A minibinder against a SnoaL-like polyketide cyclase

The target was a SnoaL-like polyketide cyclase from Bacteroidota, or possibly one domain of that protein. Its binding site was a largely hydrophobic surface formed by the C-terminal helix and a neighbouring loop.

Target sequence: MSNKRELDNLSPVEKVLHFWNNVWSPPYNLDLIDELMVEDFIITNSGKDIIGRDNFKAWVAGFLKTVTDSKLENLEIFESKDGTRVVSRWKFTGYHNGMFGITPNGKPIELTGTAIWEIRDNKLAHNWVERSAFEVYKQLI

Starting sequence of the 66-residue minibinder: SPKLQKHIDKLEIFVINNPGMDKEKLKKIVRKKLQKFLKKNGMSLTPKPMEILIEMLMALRPAINQ

Folding the sequences together gives this model.
């Protein structure tokens, strides 16, 4: 488990990877959100914002309950020359346990996405994401 | 349900082919079409999945003033 000074030394890419490898995959360490993100963090998902690090943390906790044995794999990741942006393509897998309010049935899911991350004050500040949510939804109903 | 999936594909096409329709009018028509299909086929969606589906279909609307 990394301490605060160790996290501050991660590159922009390493910060994003650390978040995904430990929050969206085992051990699902949600407290890393407090360490890696600014207090006024925003996620913009298909044009809809969740504003505030605490609100984001609560949203992540809720989402993780809807998919069992989940993990996130980066397919491609890189940062801008000035280190203020990280771009990632990723794949999130697991088993349906209540996604979209649909009755759990354990069906395997594969959700893909592309994200742009903003770095500000040496922390994650904004995530703009587009995901294959509608295709997964159609598979589950 | 492949039958429901096919119906949703038709609703997608309907939304895309009505780019000038008022959003609230289009939403009402799409909801009615979906409800009729579900009833006819002995299917149901609880309220949360229903509203999510409607919003996902509305997100397919072309930009109106482009």
């Amino acid at each position: 488990m990394s301490n605060k000074r160790e996290l501050d030394n991660l590159s922009p890419v390493e910060k994003v990877l650390h978040f995904w490898n430990n929050v969206w995959s085992p051990p699902y360490n949600l407290d890393l959100i407090d360490e890696l993100m600014v207090e006024d963090f925003i996620i913009t998902n298909s044009g809809k914002d969740i504003i505030g690090r605490d609100n984001f943390k609560a949203w992540v906790a809720g989402f993780l309950k809807t998919v069992t044995d989940s993990k996130l794999e980066n397919l491609e990741i890189f940062e801008s020359k000035d280190g203020t942006r990280v771009v990632s393509r990723w794949k999130f897998t697991g088993y349906h346990n209540g996604m979209f309010g649909i009755t759990p049935n354990g069906k395997p899911i594969e959700l893909t996405g592309t994200a742009i991350w903003e770095i500000r004050d040496n922390k994650l500040a904004h995530n703009w994401v587009e995901r294959s949510a509608f295709e997964v939804y159609k598979q589950l109903i | 349900s492949p039958k429901l999936q096919k119906h949703i594909d038709k609703l997608e096409i309907f939304v895309i082919n009505n780019p000038g329709m008022d959003k609230e009018k289009l939403k009402k028509i799409v909801r009615k079409k979906l409800q009729k299909f579900l009833k006819k086929n002995g299917m149901s969606l609880t309220p949360k999945p229903m509203e999510i589906l409607i919003e996902m279909l509305m997100a397919l609307r072309p930009a109106i003033n482009q």

The target's helix presented A133, F134, Y137 and K138, with I141 just beyond it, and the loop supplied F100, G101 and I102. The binder's first helix lay against F134, K138 and I141, while its third helix spanned the loop and the aromatic rings of F134 and Y137. All structures were modelled, and every statement about binding is a prediction drawn from them rather than a measurement. Each mutant was made from the best design so far, called the template, and compared with it.

The first mutant changed L to M at position 53, and predicted affinity fell. In the binder's third helix, L53 had rested against target F134 and Y137, whereas the mutant could not be placed on the target with confidence. Methionine is hydrophobic but more flexible than leucine and may have fitted less well, though no reliable contacts were available to show it.

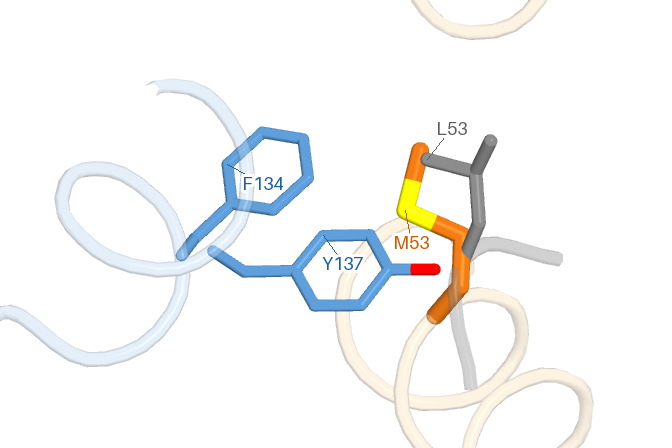
L to M at binder position 53, with the old side chain in gray, the new one in orange and target F134 and Y137 in blue. Throughout, dashed lines are the polar contacts of just the one model drawn; the text follows the consensus of the predictions, so the two can differ.

Changing D to S at position 9 together with L to I at position 45 was predicted to be harmful. D9, in the first helix, had formed a salt bridge with target K138, and the loop residue L45 had grazed target Y137 and I141. The mutant's binding mode was uncertain. Either the lost charge or the altered branching in the loop could have been responsible.

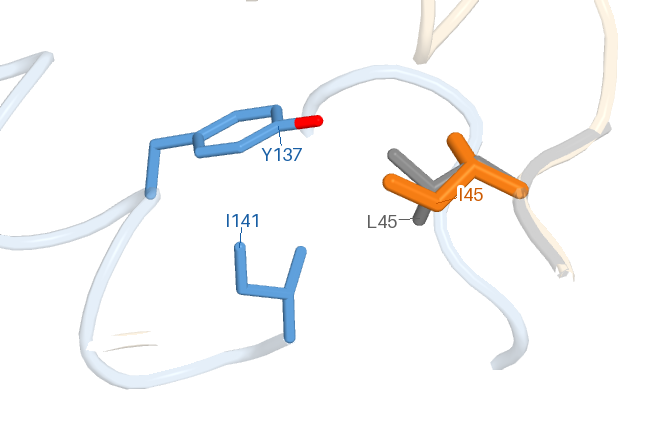
L to I at position 45, superimposed on the template's pose beside target Y137 and I141.

The pair M to Y at position 56 and L to V at position 57 lowered predicted affinity. In the third helix, M56 had nestled among target F100, A133, F134 and Y137, while L57 leaned on F134. No dependable arrangement emerged for the mutant. Tyrosine may have brought a hydroxyl into nonpolar surroundings, or valine may have been too short to reach F134.

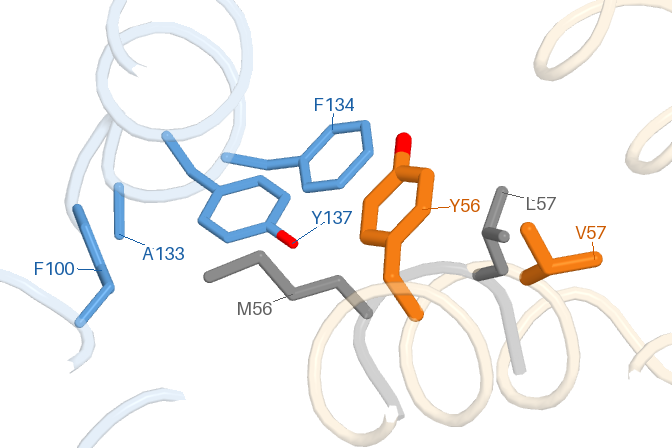
M to Y at position 56 and L to V at position 57, with target F100, A133, F134 and Y137.

With M to N at position 56 and L to F at position 57, predicted affinity also fell. The same hydrophobic contacts were at stake, and the modelled complex was again unreliable. A short polar amide seemed a poor match for the aromatic cluster, but its effect could not be separated from that of the added ring next door.

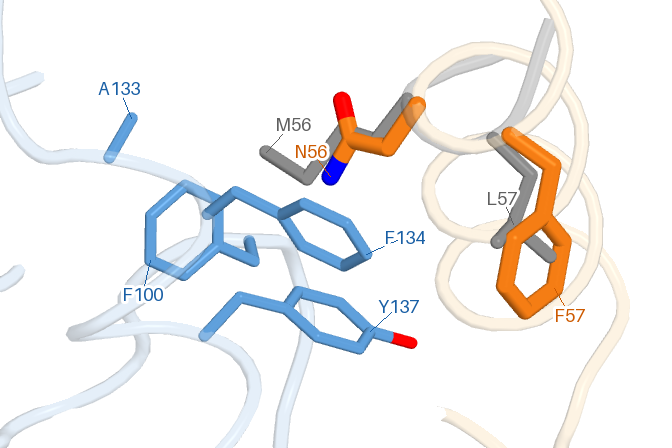
M to N at position 56 and L to F at position 57, overlaid on the template's pose with target F100, A133, F134 and Y137.

The next mutant combined L to V at position 45 with K to I at position 48, a pairing predicted to be harmful. Binder L45 had skimmed target Y137 and I141, and binder K48, in the third helix, had lain against target G101. Both replacements were shorter and branched near the backbone, which might have limited their reach, but the mutant's placement was too doubtful to tell.

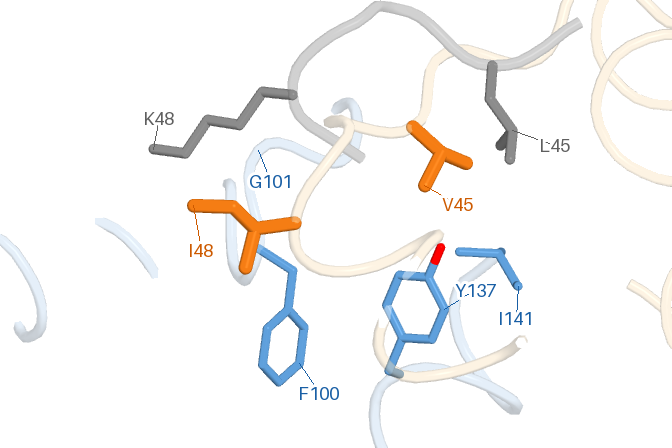
L to V at position 45 and K to I at position 48, with target F100, G101, Y137 and I141.

When L to V at position 53 accompanied M to Y at position 56, predicted affinity dropped. Both original side chains had covered target F134 and Y137, and the mutant had no well-defined position on the site. Tyrosine at 56 had now appeared in two unfavorable mutants, but each also placed a valine, a poor helix former, in the third helix.

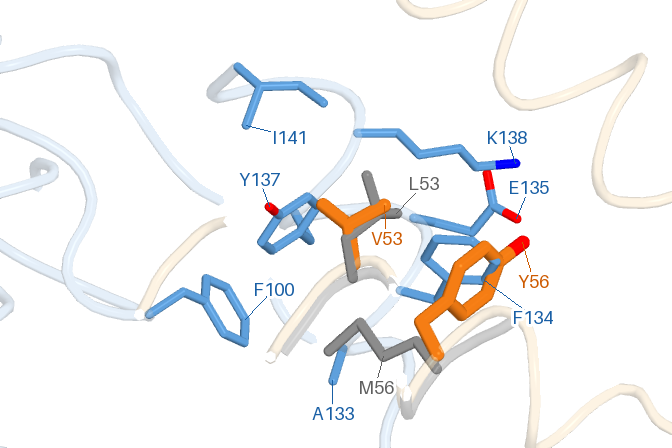
L to V at position 53 and M to Y at position 56, superimposed on the template's pose with target F100, A133, F134, E135, Y137, K138 and I141.

The edit I to T at position 52 raised predicted affinity, and this mutant became the template. Threonine sat in the third helix against target F100 and Y137, just as isoleucine had, so the contacts did not explain the gain. A smaller, partly polar side chain may simply have fitted more comfortably beside those rings.

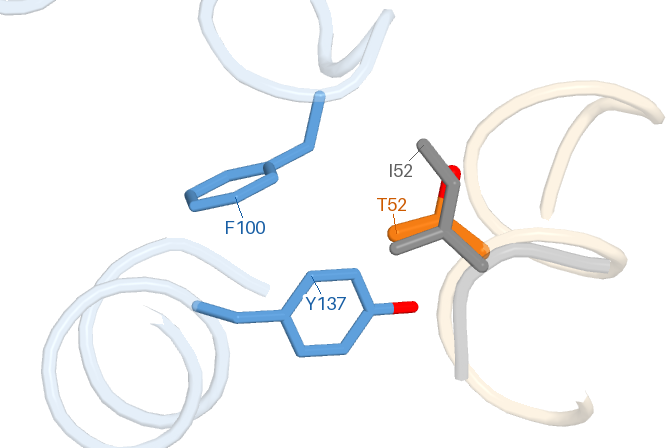
I to T at position 52, with target F100 and Y137.

On the T52 template, Q to S at position 5 with K to R at position 48 was predicted to be harmful. Q5, in the first helix, had lain along target K138 and hydrogen-bonded to its backbone, whereas serine hardly reached it. Arginine kept the lysine's contacts with target F100 and G101. The visible loss was thus at position 5, although neither edit was tested alone.

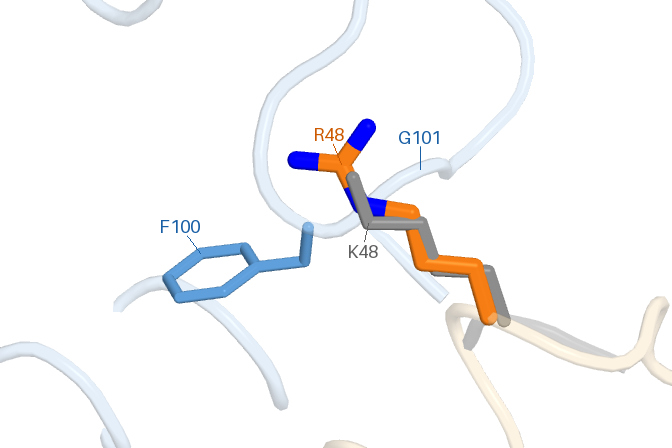
K to R at binder position 48, with target F100 and G101.

After the edit L to Y at position 45, predicted affinity fell sharply. Leucine had made only glancing contact with target Y137 and I141, yet with tyrosine the binder could no longer be positioned reliably. Such light contact did not account for so large an effect, and one possibility was that the loop had no room for a rigid ring.

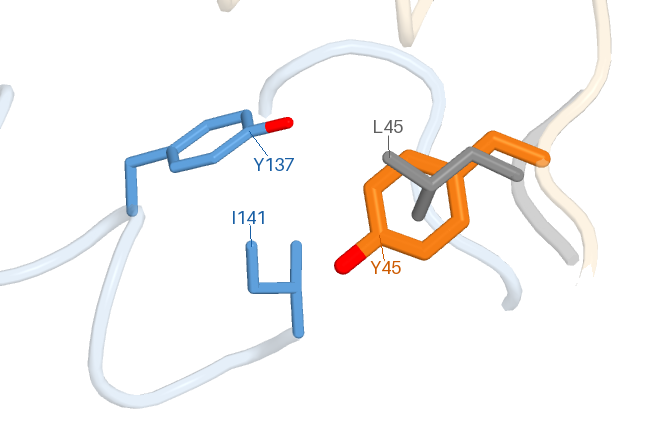
L to Y at position 45, overlaid on the template's pose beside target Y137 and I141.

Changing E to A at position 12 left predicted affinity about the same, and the template was retained. This first-helix glutamate had touched target F134 and formed a salt bridge with K138. Alanine made no lasting contact, and binder L53 also lost its packing against F134. The salt bridge apparently added little, as is common for ion pairs that compete with water.

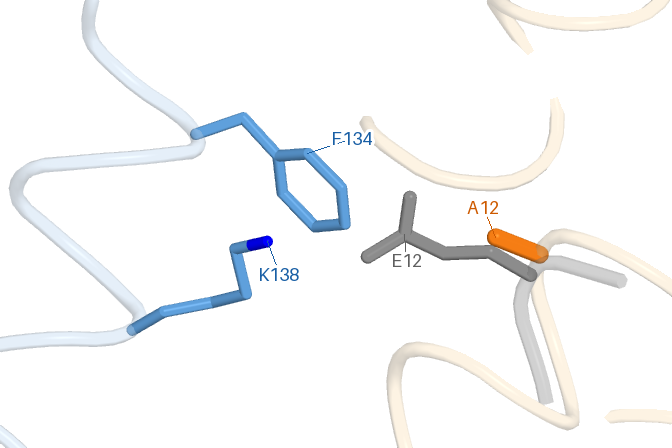
E to A at position 12, with target F134 and K138.

The edit M to F at position 56 was predicted to be helpful and joined T52 in the template. Phenylalanine met the same target residues as methionine: F100, A133, F134 and Y137. A rigid, nonpolar ring probably filled this aromatic cluster better than a flexible chain. Ring size alone was therefore an unlikely explanation for the earlier Y56 mutants, leaving the hydroxyl, the accompanying valines or the older template as possible causes.

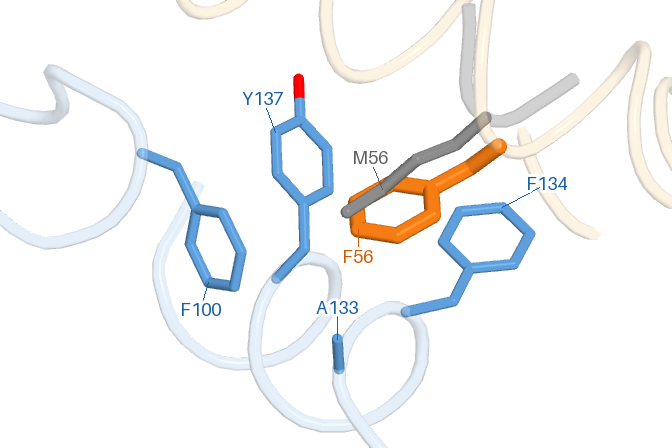
M to F at position 56, with target F100, A133, F134 and Y137.

At the binder's N terminus, S to M at position 1 lowered predicted affinity. Serine had shared a backbone-to-backbone hydrogen bond with target I141. Methionine only brushed that residue, and binder I8 lost its contact with I141 as well. The larger side chain may have shifted the end of the chain enough to break a bond made by the backbone.

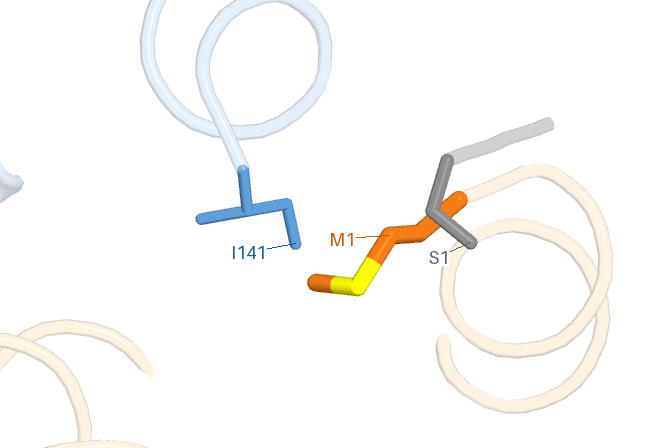
S to M at position 1, with target I141.

The mutant carrying K to M at position 48 also had lower predicted affinity. Methionine still lay against target F100 and G101, but farther away binder S1 lost its hydrogen bond to target I141, and binder I8 drew away from F134 and K138. This suggested that the edit had altered the seating of the whole binder while preserving its local contacts.

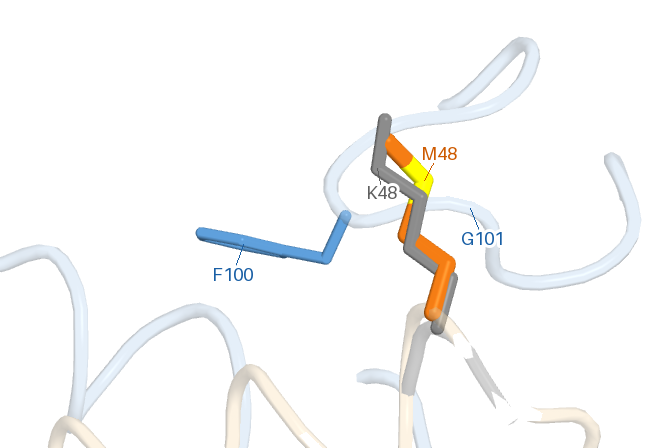
K to M at binder position 48, with target F100 and G101.

With P to A at position 49 and L to G at position 53, predicted affinity rose, and both edits entered the template. In the third helix, A49 kept proline's contact with target I102 and its backbone hydrogen bond to Y137, but gave up G101. G53 lost leucine's contact with target F134 and scarcely met Y137. Meanwhile, binder L45 settled against target I141, and binder T46 gained a hydrogen bond to the backbone of G101. The smaller residues may have let the binder's loop approach more closely, though neither edit could be credited alone.

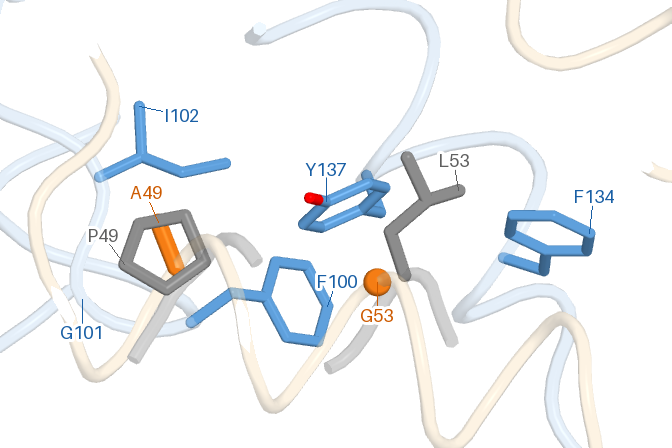
P to A at position 49 and L to G at position 53, with target F100, G101, I102, F134 and Y137.

The edit E to D at position 55 was predicted to be harmless but brought no gain and was not kept. From the third helix, either acid formed a salt bridge with the target's K48, a strand residue distinct from the binder's own K48. The pairing appeared to tolerate the shorter side chain.

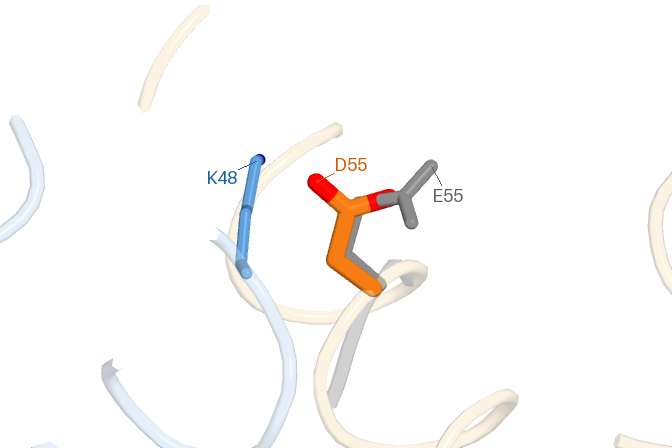
E to D at position 55, with target K48.

Changing A to K at position 49 caused a large fall in predicted affinity. Alanine had been tucked against target I102 with its backbone bonded to Y137, and the lysine mutant yielded no trustworthy complex. A long, charged side chain probably could not fit a spot that had accepted compact proline and alanine.

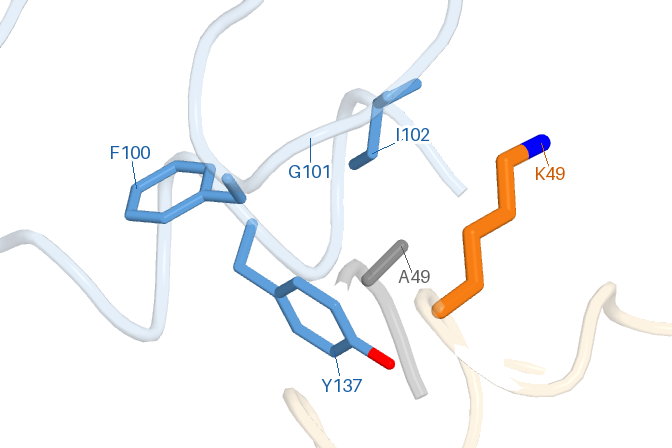
A to K at position 49, with target F100, G101, I102 and Y137.

In the second helix, K to S at position 32 left predicted affinity essentially unchanged, so the template stayed as it was. Neither residue made persistent contact with the target, consistent with a position outside the interface.

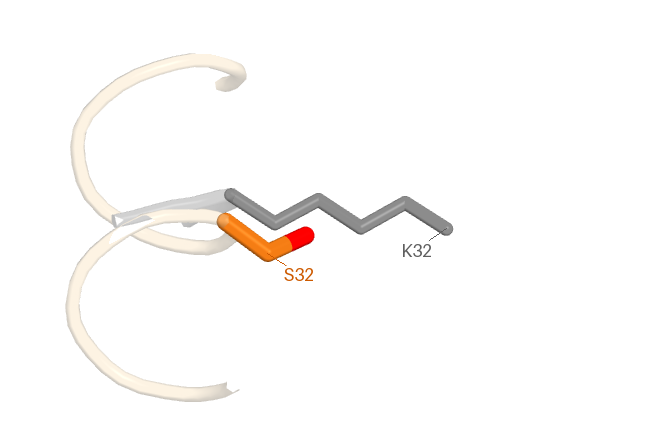
K to S at position 32, with no target residue near enough to be drawn.

The edit R to K at position 61 was predicted to be harmless and was not carried forward. Neither basic side chain engaged the target from this loop. Binder Q5 lost its hydrogen bond to the backbone of target K138 without evident cost, suggesting that this bond alone did not explain the earlier result with S5 and R48.

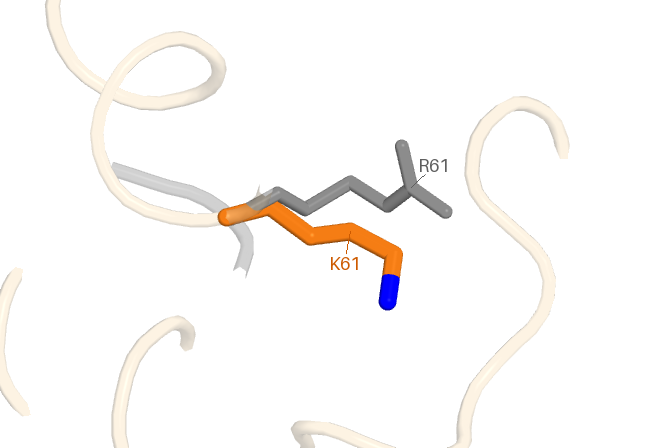
R to K at position 61, with no target residue close enough to show.

With E to K at position 24, predicted affinity held about level, and the template was again retained. This second-helix position had no stable contact with the target before or after, which probably explained why even a charge reversal mattered so little.

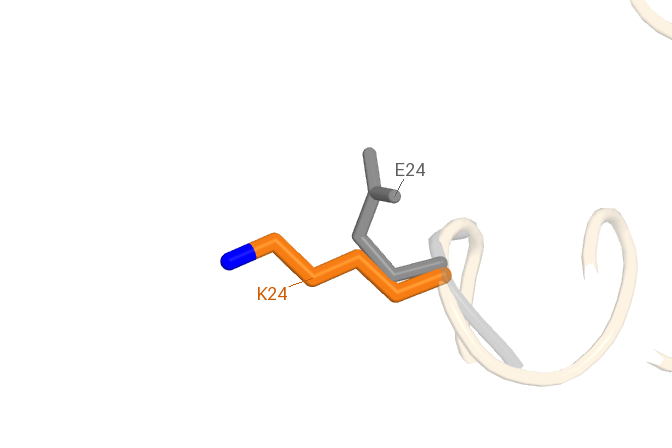
E to K at position 24, with no target residue within drawing range.

The best design overall carried P to A at position 49, I to T at position 52, L to G at position 53 and M to F at position 56. Its predicted affinity was far above that of the starting design, and its interface was modelled with confidence.

Final sequence: SPKLQKHIDKLEIFVINNPGMDKEKLKKIVRKKLQKFLKKNGMSLTPKAMETGIEFLMALRPAINQ

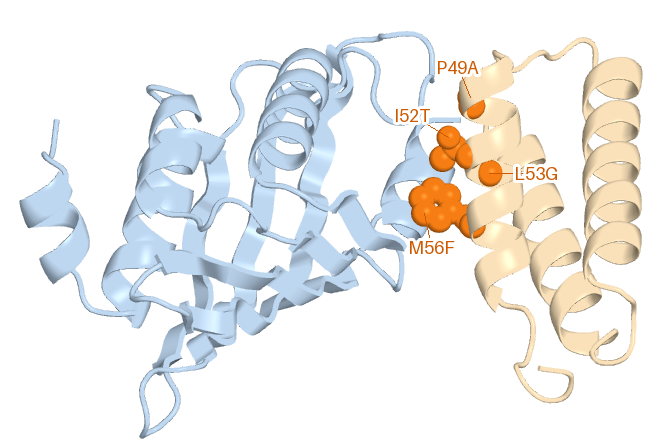
The whole final complex, with the target in pale blue, the binder in pale orange and the side chains that differ from the start as orange spheres.

The predictions favored a third helix with bulk in one place and compact residues nearby. Phenylalanine at binder position 56 suited the cluster of target F100, A133, F134 and Y137, with L57 beside it on F134. Threonine was preferred to isoleucine at 52, and alanine at 49 with glycine at 53 was favored as a pair, accompanied by closer contact from binder L45 and T46. Lysine remained the preferred residue at binder position 48, against the target's loop.

Along the first helix and N terminus, the favored design kept serine at 1, hydrophobic L4 and I8, and polar Q5 and D9 against the target's C-terminal stretch. The acid at 12 was dispensable, either acid served at 55, and positions 24, 32 and 61 tolerated the edits tried. The predictions argued most strongly against tyrosine at 45 and lysine at 49. They also disfavored methionine at 1, 48 or 53 and, less certainly because the edits came in pairs, polar side chains at 56.